# Reshaping a minibinder for a plant ubiquitinyl hydrolase

The target is ubiquitinyl hydrolase 1 from Mesangiospermae, possibly a single domain of it.

Target sequence: MFDLSSFRLRLYELVENKVKGDGNCQFRALSDQLYQSPDHHEFVRSQIINQLKTNRDAYDGYVPMAYDDYLEKVARNGEWGDHVTLQAAADKYGVKIFVMTSFKDTCYIEILPKVQKSNKVILLSFWAEVHYNSIHPQNDAPRSQTTKRRRWWPFSQHHHH

Starting binder: MREKLRRAIAELRALLREAKKRGMAALGVAVYEDGRVEAAYVKPNATEEELERFERMVRSQIRFLEKLLQ

Every structure here is computed, and every verdict on binding comes from a prediction, not a measurement.

## The first strand and its neighbours

Problem: What does histidine in place of Tyr32 do to the binder's first strand?

Solution: It is predicted to weaken binding greatly. Tyr32 rests against target Asp105 and Cys107, whereas the mutant cannot be placed reliably. The smaller, more polar ring may cover that patch poorly.

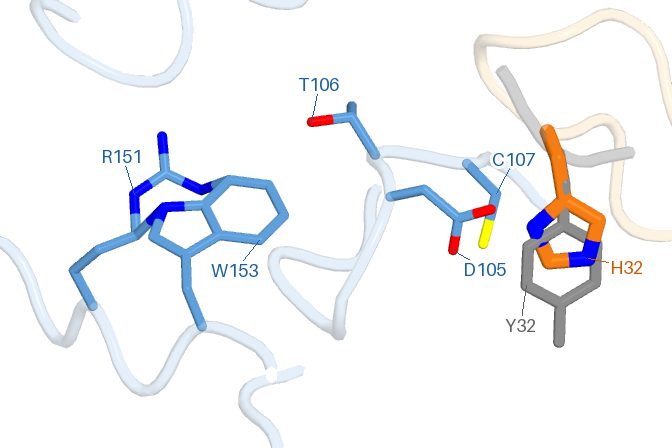
Histidine in place of Tyr32 near target Asp105 and Cys107, with the old side chain gray, the new one orange and target residues blue. Dashes in these pictures mark polar contacts in a single prediction; the discussion ignores those that don't recur across predictions.

Problem: How about arginine in place of Tyr32?

Solution: This scores far below the start. Arginine could in principle pair with target Asp105, but no dependable complex emerges, suggesting that charge cannot substitute for tyrosine's broad ring.

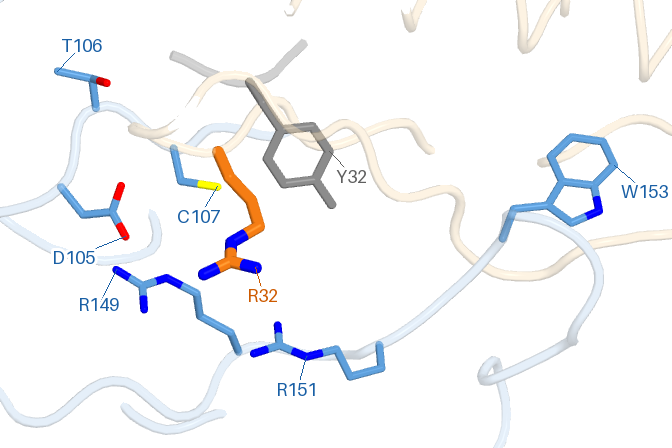
Arginine in place of Tyr32, near target Asp105 and Cys107.

Problem: What follows from serine in place of Ala40, in the second strand, with valine in place of Gln61, in the second helix?

Solution: A large predicted loss. Ala40 lies against target Phe155 and Gln61 against target Glu110, while the mutant's position is uncertain. Valine suits helices poorly, though either replacement could be responsible.

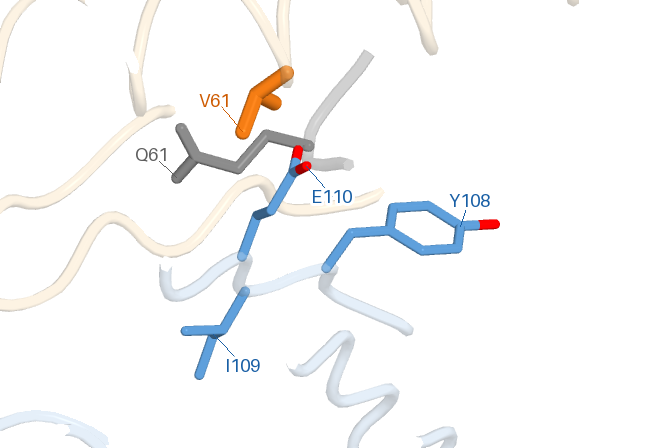
Valine in place of Gln61, near target Tyr108, Ile109 and Glu110.

Problem: What does proline in place of Ala26 do in the loop before the first strand?

Solution: It is expected to help, and this mutant becomes the working design. Ala26 grazes target Tyr62, while proline has no lasting contact. The binder shifts, and its Arg53 loses a salt bridge to target Asp91. The contacts leave the gain unexplained, although proline may stiffen the loop.

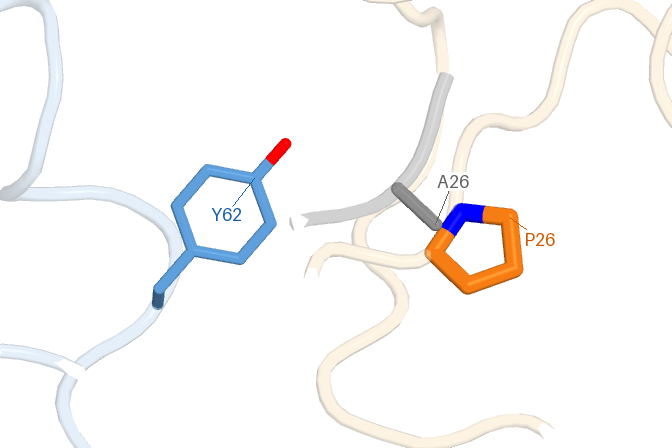
Proline in place of Ala26, near target Tyr62.

Problem: How does the binder take valine in place of Tyr32 with tyrosine in place of Glu33, just past the strand?

Solution: It underperforms badly in silico, with no trustworthy placement. In the working design, Glu33 forms a salt bridge with target Arg8 and a backbone hydrogen bond with target Thr106. Removing its charge or the neighbouring ring could be costly.

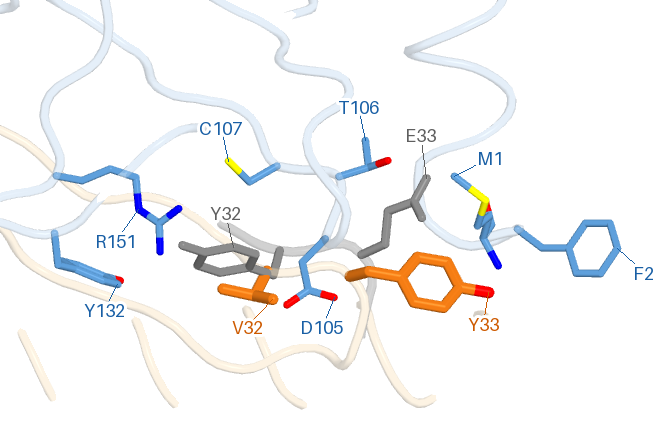
Valine in place of Tyr32 and tyrosine in place of Glu33, overlaid on the earlier pose near target Asp105, Thr106 and Cys107.

## Across both strands

Problem: What happens with leucine in place of Ala40?

Solution: It is predicted to strengthen binding and is carried forward. Alanine has no stable partner in the working design, whereas leucine reaches target Ile109, plausibly burying hydrophobic surface. As the binder moves, its Ser60 meets target Leu112 and its Leu27 loses a backbone hydrogen bond to target His83.

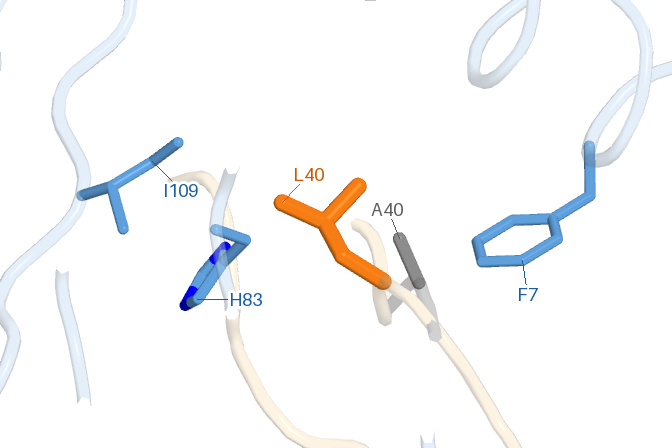
Leucine in place of Ala40 near target His83 and Ile109, with the old binder overlaid on the new pose.

Problem: What about serine in place of Glu33, plus isoleucine in place of Glu38 in the second strand?

Solution: The pair scores far below the working design and yields no reliable complex. Glu38 has no steady contact, and Glu33 bonds to target Thr106 through backbone atoms that serine also has, so the cause is unclear.

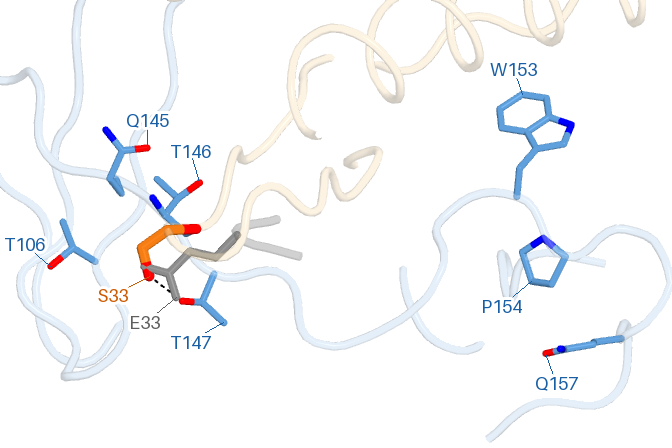
Serine in place of Glu33, near target Thr106.

Problem: How does isoleucine in place of Val31, in the first strand, fare with methionine in place of Gln61?

Solution: It is expected to hurt greatly. Val31 pairs backbones with target Tyr108 and leans on it, while Gln61 hydrogen-bonds to the same residue. The mutant has no convincing fit, perhaps through crowding or loss of the amide.

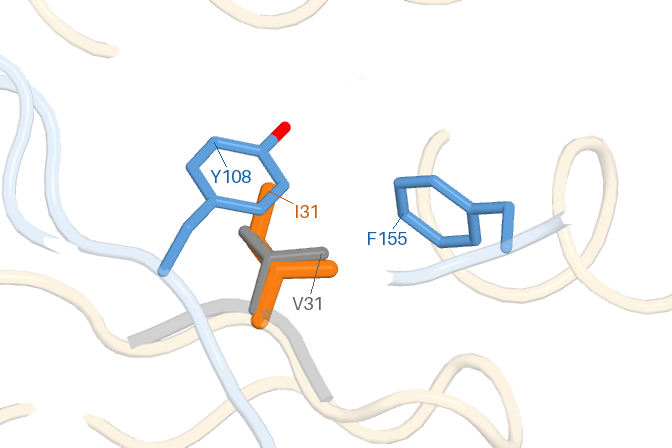
Isoleucine in place of Val31, overlaid on the earlier pose near target Tyr108 and Phe155.

Problem: And glutamine in place of Tyr32, with threonine in place of Arg53 in the second helix?

Solution: The predicted loss is large, and placement is uncertain. The pair removes the ring lying on target Asp105 and Cys107 and the side chain bonding to target Ala58's backbone. The ring is a plausible cause, but is not isolated here.

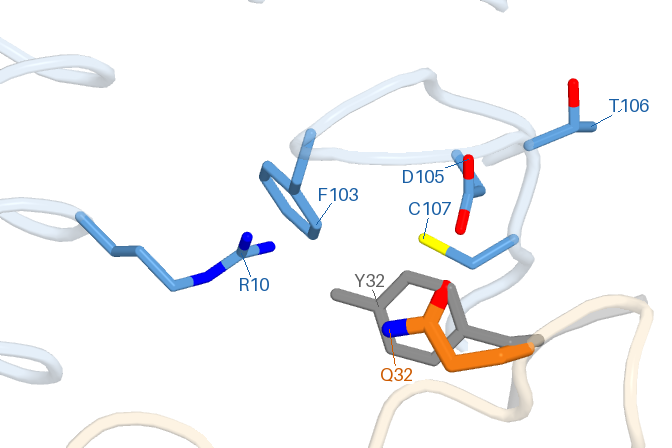
Glutamine in place of Tyr32, overlaid on the earlier pose near target Asp105 and Cys107.

## The second strand, its loop and the second helix

Problem: What comes of serine in place of Tyr41, in the loop, with tyrosine in place of Met57, in the helix?

Solution: A predicted gain, and both join the working design. Serine keeps the contact with target His83 and adds a hydrogen bond. Where methionine only brushes target Glu110 and Leu112, tyrosine presses on both and bonds to Glu110's backbone. The binder shifts, giving up some contacts with target Tyr62. Either new hydrogen bond may contribute.

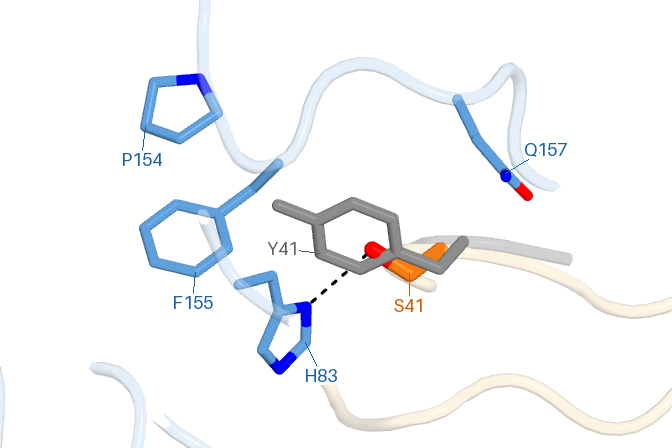
Serine in place of Tyr41 near target His83, with the old binder overlaid on the new pose.

Problem: What does glutamate in place of Ser41 do?

Solution: It is predicted to weaken binding sharply. Serine hydrogen-bonds to target His83, while the mutant has no dependable pose. Since bulky tyrosine fits here in earlier designs, charge seems a likelier cause than size.

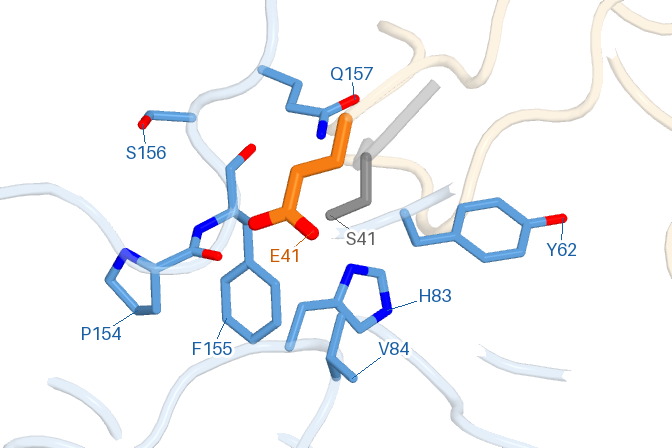
Glutamate in place of Ser41, overlaid on the earlier pose near target Tyr62, His83 and Val84.

Problem: How about glutamate in place of Ala39, in the strand?

Solution: It scores below the working design. Alanine has no regular partner, glutamate only skims target Arg151, and binder Phe64 loses contact with target Tyr108. The fleeting charge pair may not repay that lost packing.

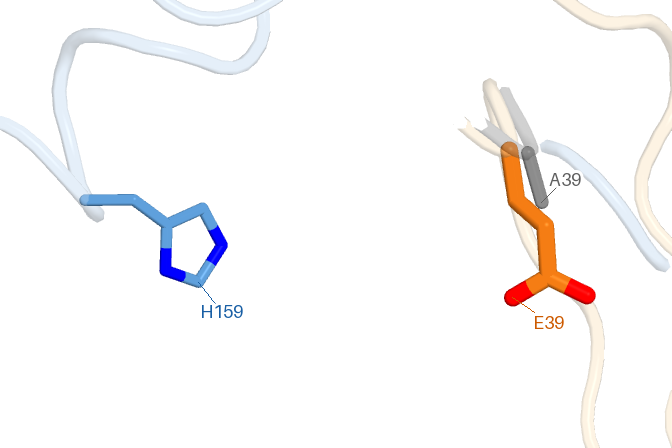
Glutamate in place of Ala39, near target His159.

Problem: What happens with tyrosine in place of Ser41 and methionine in place of Gln61?

Solution: The mutant underperforms heavily in silico and cannot be positioned with confidence. The original residues hydrogen-bond to target His83 and Glu110, respectively. Methionine cannot donate such a bond and appears in an earlier loss, making it a suspect.

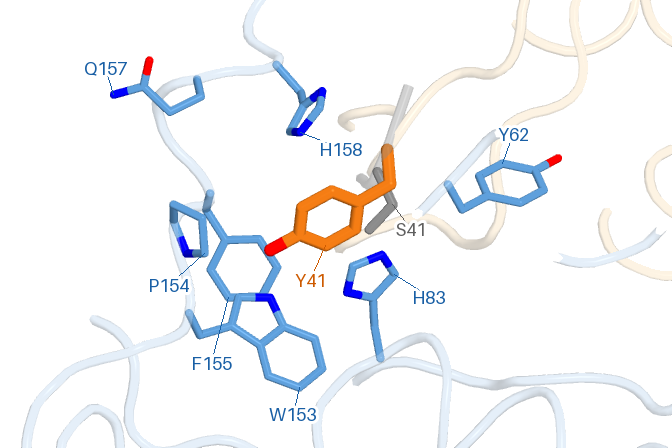
Tyrosine in place of Ser41, near target Tyr62 and His83.

Problem: What about proline in place of Ala39, with aspartate in place of Glu50 in the helix?

Solution: The pair scores above the working design and is kept. Position 39 still lacks a steady contact, and position 50 goes from grazing target Asp57 and Tyr62 to grazing only Tyr62. The binder shifts and its Lys43 bonds to target Asp60's backbone, so the benefit may be indirect.

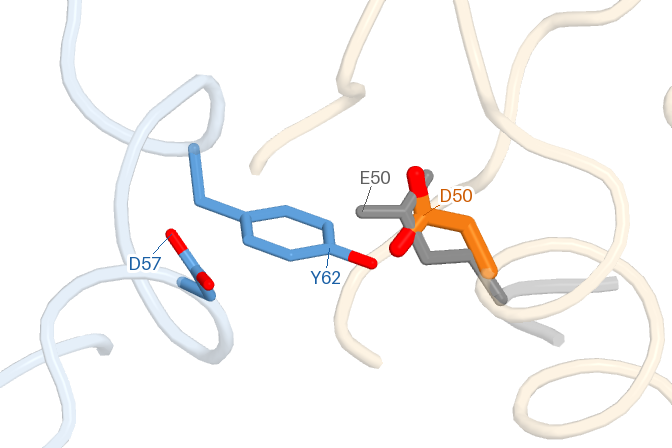
Aspartate in place of Glu50, near target Asp57 and Tyr62.

## Around the first strand

Problem: How does lysine in place of Glu33 fare with tryptophan in place of Glu38?

Solution: Predicted binding is about unchanged, and neither is kept. Lysine still touches target Thr106 but lacks the backbone hydrogen bond, while position 38 remains without a steady partner. Neither negative charge appears essential.

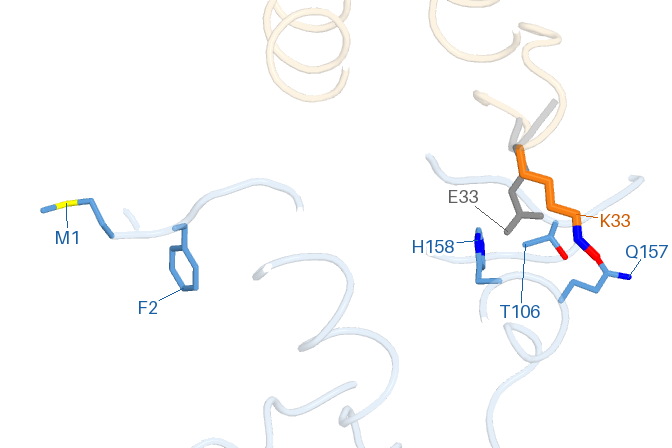
Lysine in place of Glu33, near target Thr106.

Problem: What follows from glutamine in place of Arg2, in the first helix, with phenylalanine in place of Val29, in the first strand?

Solution: A large predicted loss. Before and after, position 2 has no lasting contact and position 29 only skims target Tyr108, Ile109 and Glu110. The binder shifts to touch target Trp152, losing its Tyr57 bond to target Glu110 and its Phe64 contact with target Tyr108. Phenylalanine's bulk may force the move.

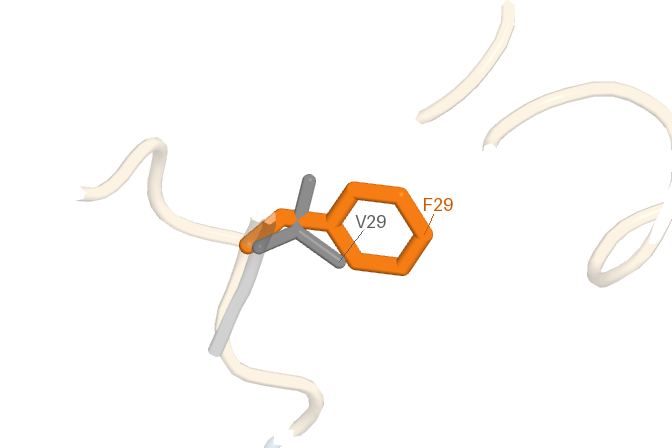
Phenylalanine in place of Val29, with no target residue near enough to draw.

## What the target wants

The best design is the one that adds Pro39 and Asp50 to Pro26, Leu40, Ser41 and Tyr57. It scores far above the start, with a confidently predicted interface.

Final binder: MREKLRRAIAELRALLREAKKRGMAPLGVAVYEDGRVEPLSVKPNATEEDLERFERYVRSQIRFLEKLLQ

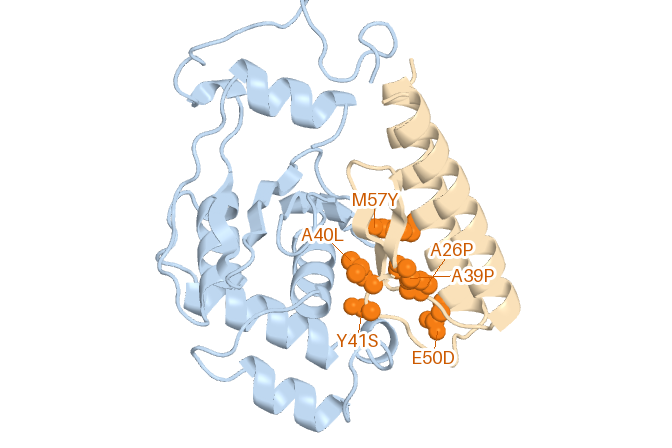
The final complex, with the target pale blue, the binder pale orange and side chains that differ from the start as orange spheres.

The predictions favor a binder strand running along target residues 105 to 108, with Val31 pairing backbones and Tyr32 supplying a broad aromatic ring. Nearby, binder Arg36 forms a salt bridge with target Asp105. Hydrophobic side chains suit binder positions 27, 40 and 64: Leu27 against target Tyr62, His83, Val84 and Gln87, Leu40 against target His83 and Ile109, and Phe64 against target Tyr108.

Around these, the predictions favor hydrogen bonds: binder Ser41 to target His83, binder Tyr57 and Gln61 to target Glu110, and binder Lys43 and Arg53 to target Asp60 and Gln87, respectively. Proline is favored at binder position 26 despite having no steady contact.

They argue against replacing the binder's Tyr32 and against glutamate at 39 or 41. Extra bulk at 29 or 31 and removal of Gln61 also look risky, though that evidence comes only from paired replacements.